# Mutations at a nanobody interface with a glucose-specific EIIA protein

The target is the glucose-specific EIIA component of the phosphotransferase system (PTS) from Oceanobacillus iheyensis: MFKNLFKIKEREPKEITVVAPITGEIIPLEEVPDPVFAQKMMGEGVAVKPANGEVISPVDGEVKLVFQTKHAIIVEAENNAEILIHIGLDTVNLEGEGFTAHVKDGDIVKVGDKLMSFDIATIEEKATSSITPIIISNTDNVREVKNIKVTEVTAGENQILQVIN

The starting binder is a 124-residue nanobody (VHH): EVQLVESGGGVVQPGGSLRLSCAASGFAVGDSSMYWYRQAAGIERELIAAILSDGLIGYVDSVKGRFTISRDNSENTMYLQMNSLRAEDTGLYYCARLVKRRISENSSIIYLSWGQGTLVTVSS

Predicted complex (target, then binder):
Amino acid sequence: MFKNLFKIKEREPKEITVVAPITGEIIPLEEVPDPVFAQKMMGEGVAVKPANGEVISPVDGEVKLVFQTKHAIIVEAENNAEILIHIGLDTVNLEGEGFTAHVKDGDIVKVGDKLMSFDIATIEEKATSSITPIIISNTDNVREVKNIKVTEVTAGENQILQVIN
Amino acid sequence: EVQLVESGGGVVQPGGSLRLSCAASGFAVGDSSMYWYRQAAGIERELIAAILSDGLIGYVDSVKGRFTISRDNSENTMYLQMNSLRAEDTGLYYCARLVKRRISENSSIIYLSWGQGTLVTVSS
Repeated sequence: MFKNLFKIKEREPKEITVVAPITGEIIPLEEVPDPVFAQKMMGEGVAVKPANGEVISPVDGEVKLVFQTKHAIIVEAENNAEILIHIGLDTVNLEGEGFTAHVKDGDIVKVGDKLMSFDIATIEEKATSSITPIIISNTDNVREVKNIKVTEVTAGENQILQVIN
Repeated sequence: EVQLVESGGGVVQPGGSLRLSCAASGFAVGDSSMYWYRQAAGIERELIAAILSDGLIGYVDSVKGRFTISRDNSENTMYLQMNSLRAEDTGLYYCARLVKRRISENSSIIYLSWGQGTLVTVSS
């Protein structure tokens, strides 16, 4: 019992920092042009207007789900926070066009590991928007999500959220 | 031609149930993010439930556990099952979908397209 408790405690820190998974401009969730994100029905977080189509892991953790059409991914952090990266708006309708997954469900990842690539021009042409919400989707399991004040971010470099379990 | 038509409203007692329907034409409900809003007299419309095109679902706290949003792609219809209704649930219920309209080669607007609404009255 003690050995299992120590193992569990090492994998579940109380606090983690989320780094920017995408290079671009921070958009407050309230300004996302989809009310489900703007009114935080999916959880707390921020959005990014992407400058390029590279998505890296924002945390050390495990890939929980790569959506079938590759427009979204959930990564579970070491404190069990689930980070939803929803690439663009209504992008499921592209049926995978313009998306490439570099990971699969169950993969262990570190901050900076490549997760997805996407084509901004395809999304802007054929979907609603390239604005990409970055959401703590299991807020019932976390104590607090703090937004870090920043306006321009580079993937893997800037901190954007602090998640306290 | 794109249309949203709500139905299923009516008068119910507190604690009762209703099932609202939003019949869509001109687009597939499975391909759009769709929403239920409600409007009480003298109050702005409020978002109460959403189902995204990828199947993600959200509710406001005041309806969680009582209301269930769903869709049936074969009937091209979104639903709102409303249980344990309360007097404060009285209002006009609208379905909506998110629309992108291109206004020029390099410019678009994003807005909600609305149905006409269906009235729900919960009388004590």

Numbering is sequential along each chain and follows no antibody scheme. The target site combines a hydrophobic patch (Pro35, Val36, Phe37, Met41, Met42) with polar residues (Asp34, His71, His86, Asp90, Asn93). The binder's CDR1 and CDR2 loops span both, while CDR3 reaches target Pro33 to Pro35 and the segment around Thr128.

All structures and outcomes are computed rather than measured, each effect coming from a comparison of predicted interfaces. Every variant is built on the running best, initially the starting design.

## CDR1 and the outer contacts

V29F/D31N leaves predicted affinity about the same and is not kept. Binder position 29 has no stable contact as either valine or phenylalanine. Asn31 preserves the backbone hydrogen bond to target Asn93 and adds packing against it, to no evident benefit.

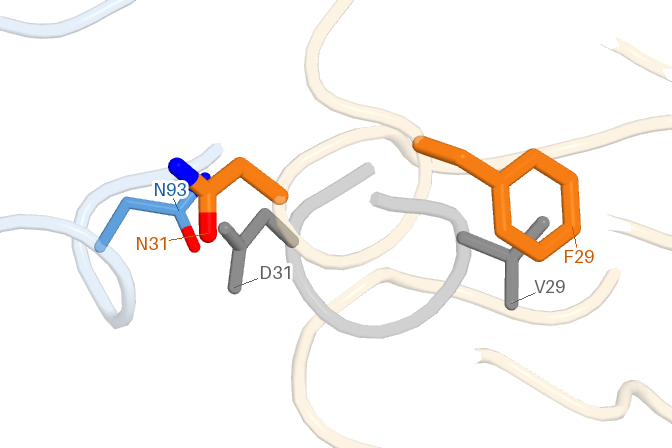
V29F/D31N near target Asn93, with old side chains gray, new ones orange and target residues blue. Here and below, any dashes link polar atoms that lie close in one sampled model; the text follows the consensus of the predictions, so the two can differ.

I57F/I110L scores below the running best. Binder residue 57 in CDR2 only grazes the target in either form, and Leu110 in CDR3 still rests against target Pro33 and Thr128. The cost may lie elsewhere, as binder Ser53 loses its hydrogen bond to target Asp90 and binder Leu112 leaves target Pro35.

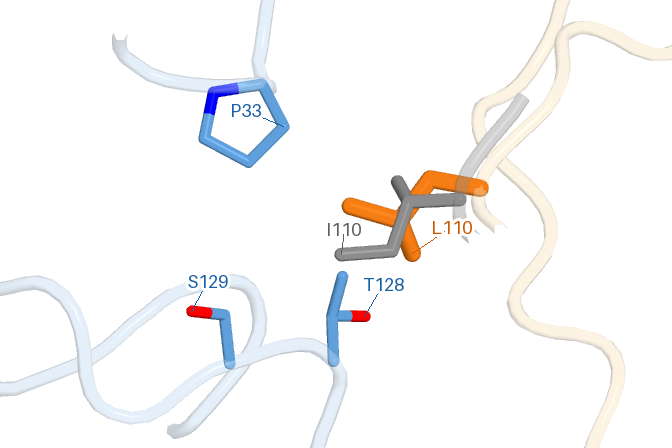
I110L with target Pro33, Thr128 and Ser129.

With L98I in CDR3, predicted affinity falls. Both isomers lie against target Asp34, but binder Leu112 again loses target Pro35. Branching closer to the backbone may alter how the loop sits.

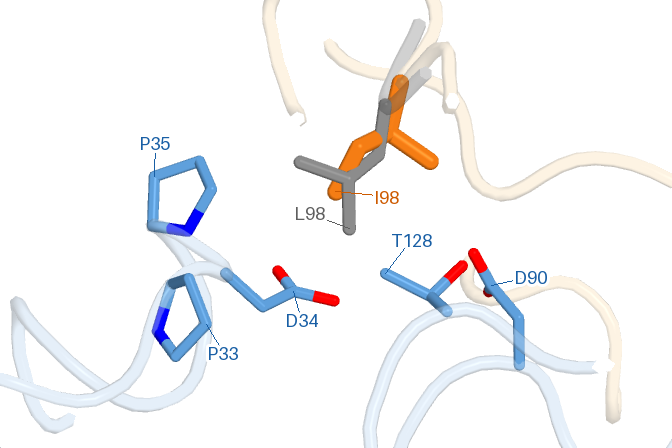
L98I with target Pro33, Asp34, Pro35, Asp90 and Thr128.

## CDR2 at the target histidines

D31Q/D54L is predicted to diminish binding. Binder Leu54 replaces the aspartate's hydrogen bonds to target His71 and His86 with nonpolar contact against them and Phe67, while binder Gln31 loses the backbone bond to target Asn93. Hydrogen bonds to target Asp34 and Asp90 also disappear, suggesting that the added packing does not repay the polar losses.

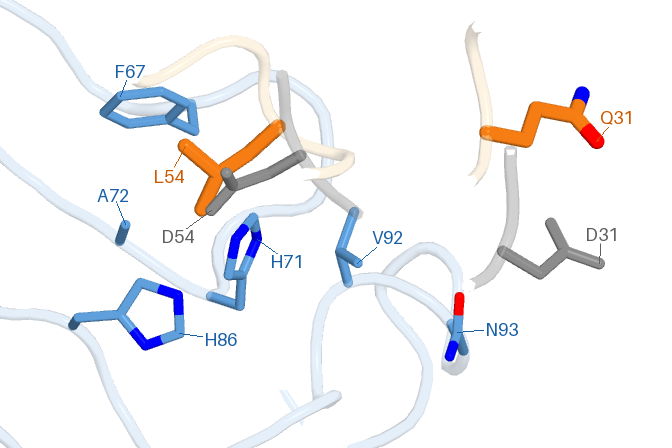
D31Q/D54L with target Phe67, His71, His86, Val92 and Asn93.

The modelled interaction gets much weaker with L52F/D54H, and the binder cannot be placed reliably. Previously, binder Leu52 sat against target Val36 and Phe37, with Asp54 bonded to the target histidines. The new rings may crowd this region, though neither mutation is tested alone.

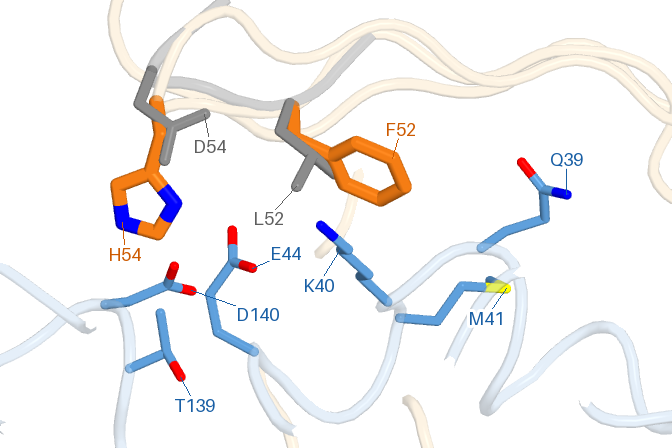
L52F/D54H, with the old binder overlaid on the new pose, near target Gln39, Lys40, Met41, Glu44 and Asp140.

## CDR3 at target Asp34 and Pro35

L112F lowers predicted affinity. Phenylalanine meets target Pro35 as leucine did, but binder Lys100 loses its hydrogen bond to the backbone of target Glu124. Target Asp140 pairs with binder Lys64 yet also comes near the like-charged binder Asp61, so the larger ring may shift the whole nanobody.

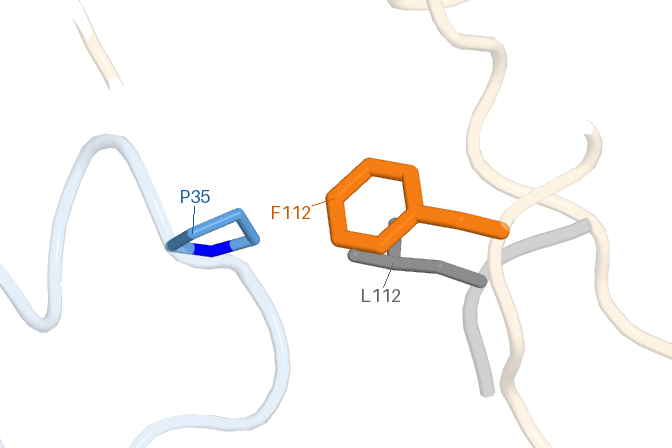
L112F beside target Pro35.

L98R also scores below the running best. The arginine keeps leucine's contact with target Asp34 and forms salt bridges to Asp34 and Asp90. As with L98I, however, binder Leu112 comes away from target Pro35, which suggests that shape matters more here than complementary charge.

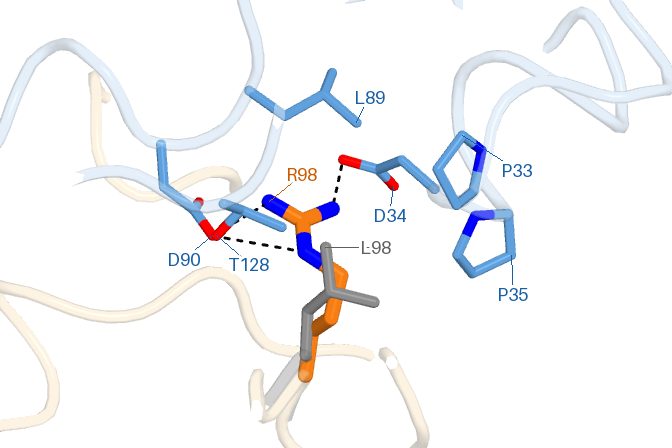
L98R with target Asp34, Pro35, Asp90 and Thr128.

## CDR1 and CDR2 from target Met41 to Asp90

Y59I makes no appreciable difference to predicted binding and is not carried forward. Either side chain at this CDR2 position only brushes target Met41, consistent with a peripheral role.

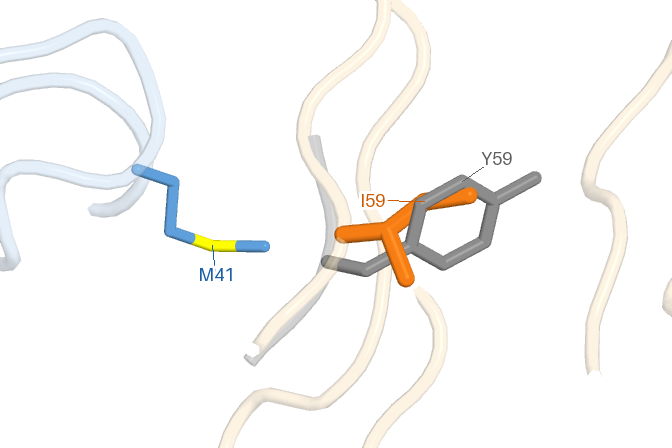
Y59I beside target Met41.

Predicted affinity falls sharply with S53M/G58Y, leaving no dependable model of the complex. Methionine removes the binder hydroxyl that bonded to target Asp90, and tyrosine adds bulk where glycine skimmed target Met41 and Met42. Either could disrupt the fit.

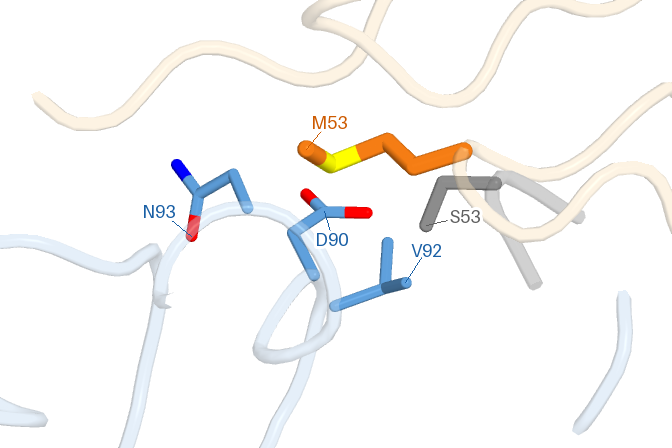
S53M with target Asp90, Val92 and Asn93.

S53R alone is predicted to diminish binding greatly, and the binder's placement is again uncertain. Arginine could in principle pair with target Asp90, the serine's partner, but it is probably too long for the available space.

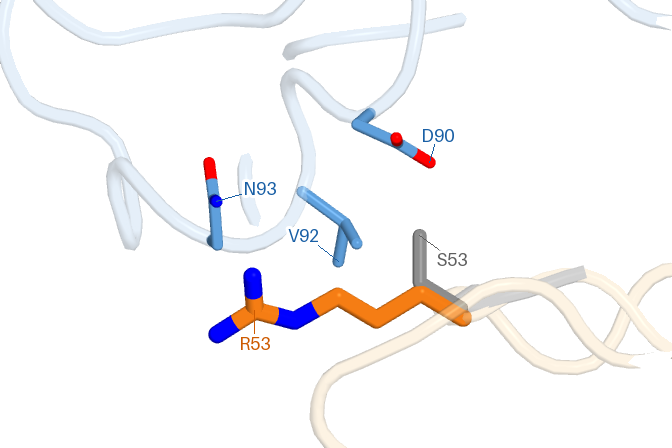
S53R with target Asp90, Val92 and Asn93.

With D31Y/S33T in CDR1, the modelled interaction gets weaker. Binder Tyr31 retains the backbone bond to target Asn93 and leans against that residue, while binder Thr33 retains the hydrogen bond to target Asp90. These local contacts do not explain the decline, although binder Leu56 does lose target Met42.

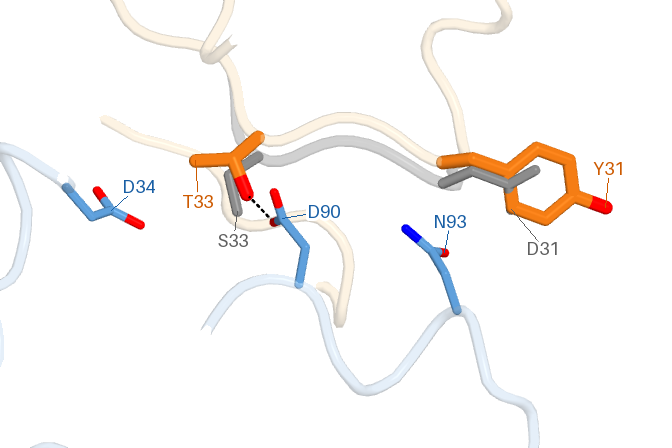
D31Y/S33T with target Asp34, Asp90 and Asn93.

A50Y/S53Y scores far below the running best and yields no trustworthy binding geometry. The small binder residues it replaces contacted target Val36 and Asp90, respectively. Crowding at position 53 would match the methionine and arginine results, but Tyr50 may contribute.

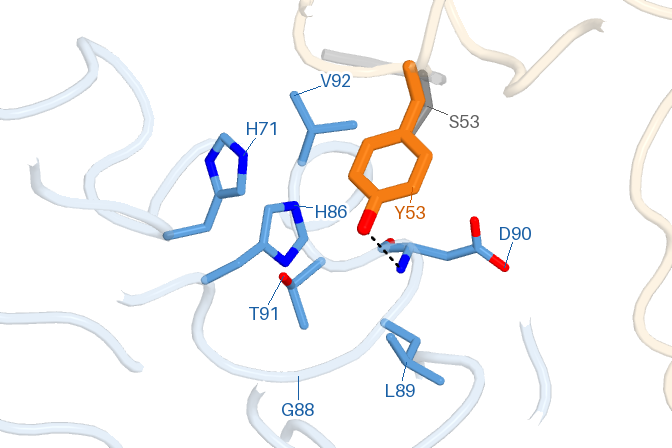
S53Y with target His71, His86, Asp90 and Val92.

S33T/S53T reduces predicted affinity. Each mutation adds only a methyl group, yet neither threonine keeps the serine's hydrogen bond to target Asp90. Binder Ala50 and Leu52 also lose target Val36 and Phe37, respectively. The two branched residues may be hard to accommodate together in this background.

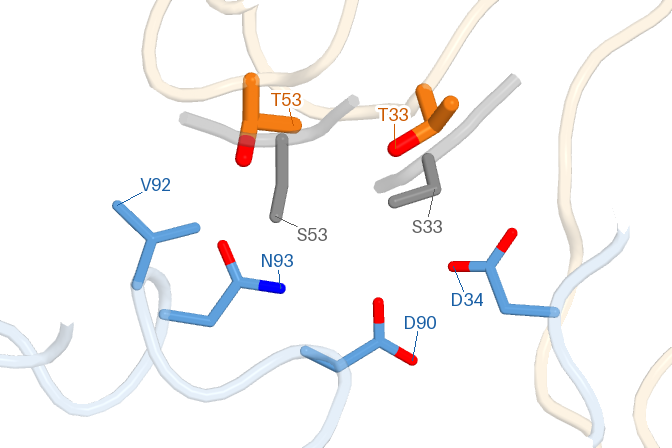
S33T/S53T with target Asp34, Asp90, Val92 and Asn93.

L52I/S53T raises predicted affinity and becomes the running best. Binder Ile52 keeps leucine's contacts with target Val36 and Phe37, and binder Thr53 both hydrogen-bonds to target Asp90 and nestles against it. Because Thr53 lacked this bond in the preceding variant, its fit appears to depend on its neighbours. Neither mutation can be credited alone.

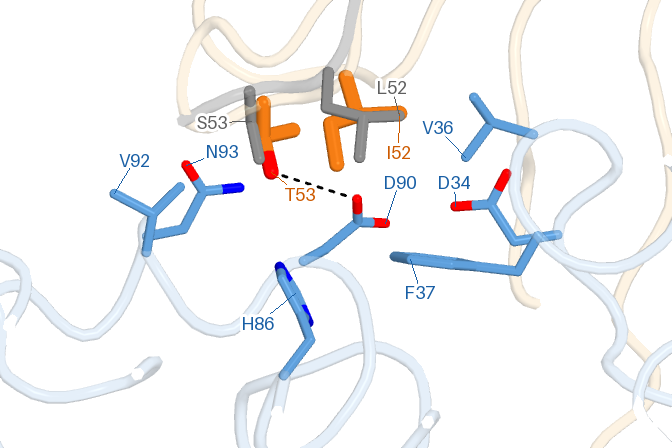
L52I/S53T with target Val36, Phe37, His86 and Asp90.

D31Y/T53D is predicted to boost binding further, and both mutations are carried forward. Binder Tyr31 trades the backbone bond to target Asn93 for packing against Glu95. Binder Asp53 leaves target Asp90 to touch Phe67 and hydrogen-bond to His71, while binder Asp54 gives up its histidine bonds.

Binder Ser33 also gains a backbone bond to target Asp90, and binder Leu56 reaches target Leu84. The gain may therefore reflect a resettling of both loops.

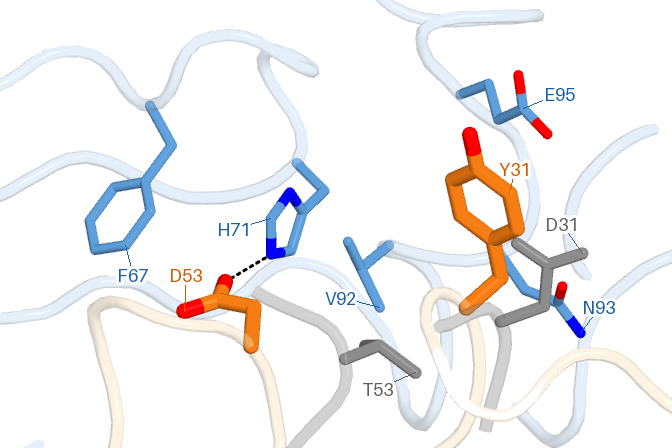
D31Y/T53D, with the old binder overlaid on the new pose, near target Phe67, His71, Asn93 and Glu95.

Y31N/D53T scores level with the running best and is not adopted. Binder Asn31 and Thr53 recover the earlier bonds to target Asn93 and Asp90, and binder Asp54 regains the target histidines. The two arrangements seem comparably favorable, so the Tyr31 and Asp53 pair is not uniquely required.

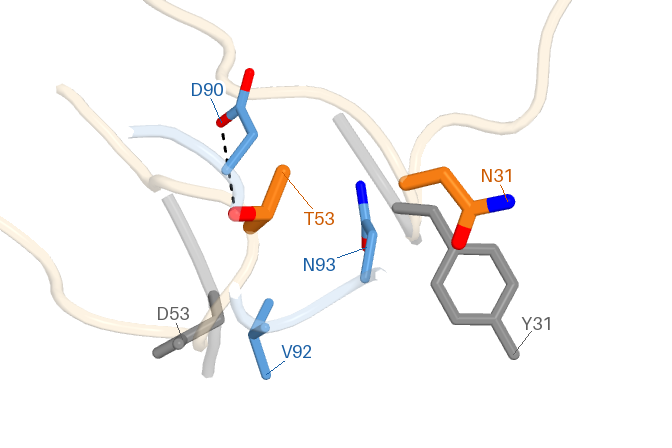
Y31N/D53T, with the old binder overlaid on the new pose, near target Asp90, Val92 and Asn93.

A50V/G58W makes the modelled interaction far weaker. Binder Val50 still touches target Val36. Unlike glycine, Trp58 lies firmly against target Met41 and Met42 and bonds to the Met41 backbone. However, binder Tyr35 and Leu47 lose target Pro35, and binder Ser33 loses its side-chain bond to target Asp90. The added bulk may displace established contacts.

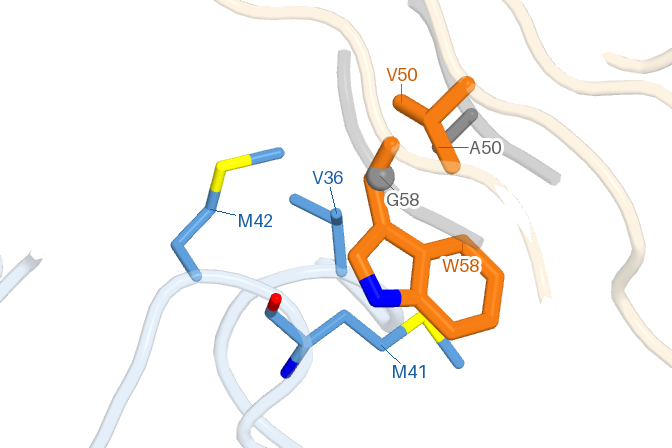
A50V/G58W with target Val36, Met41 and Met42.

With S33T alone, predicted affinity rises, and the mutation is kept. Binder Thr33 makes the same backbone and side-chain bonds to target Asp90 as serine. The new contacts appear at binder Tyr31, which now meets target Thr69 and Val92 and bonds backbone to backbone with Asn93. Threonine may steady CDR1, but apparently only in a suitable background, since both earlier variants containing it scored below the starting design.

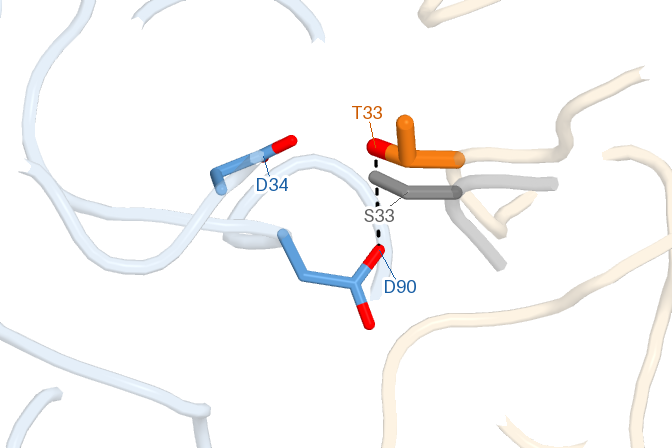
S33T with target Asp34 and Asp90.

## The resulting interface

The overall best design carries D31Y/S33T/L52I/S53D. It scores far above the starting design, and its interface is predicted with confidence.

Its sequence is: EVQLVESGGGVVQPGGSLRLSCAASGFAVGYSTMYWYRQAAGIERELIAAIIDDGLIGYVDSVKGRFTISRDNSENTMYLQMNSLRAEDTGLYYCARLVKRRISENSSIIYLSWGQGTLVTVSS

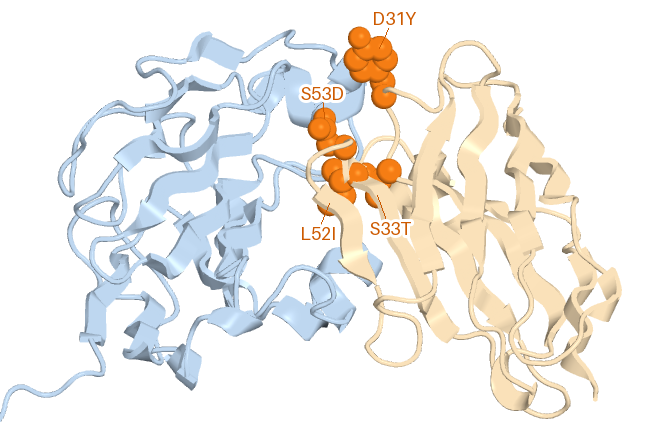
The whole final complex, with the target pale blue, the binder pale orange and side chains that differ from the start as orange spheres.

The predictions favor a binder that covers the target's hydrophobic patch with closely fitting side chains. Binder Tyr35, framework Leu47 and Leu112 gather around target Pro35, with Tyr35 also bonding to target Asp34. A small binder Ala50 meets target Val36, and aliphatic Ile52 contacts target Val36, Phe37, Met42 and His86. Binder Leu56 extends this cover to target Phe67 and Leu84. In CDR3, Leu98 and Ile110 lie against target Thr128, while Lys100 donates hydrogen bonds to the backbone of target Glu124 and Ala127.

On the polar side, the predictions favor a small hydroxyl residue at binder position 33 to engage target Asp90, which also forms a salt bridge with binder Arg97 in the final model. Binder position 53 suits a short polar residue, with aspartate alongside Tyr31 or threonine alongside Asn31 performing similarly when Ser33 is present. Threonine at 33 is favored in the background of Tyr31, Ile52 and Asp53.

The predictions argue against long or bulky residues at binder position 53 and against the tested replacements of Leu98 and Leu112. Enlarging Ala50 or Gly58 and replacing Asp54 also look unfavorable, though that evidence comes only from paired mutations. Extra salt bridges or packing are best avoided when they cost the existing contacts with target Pro35 and Asp90.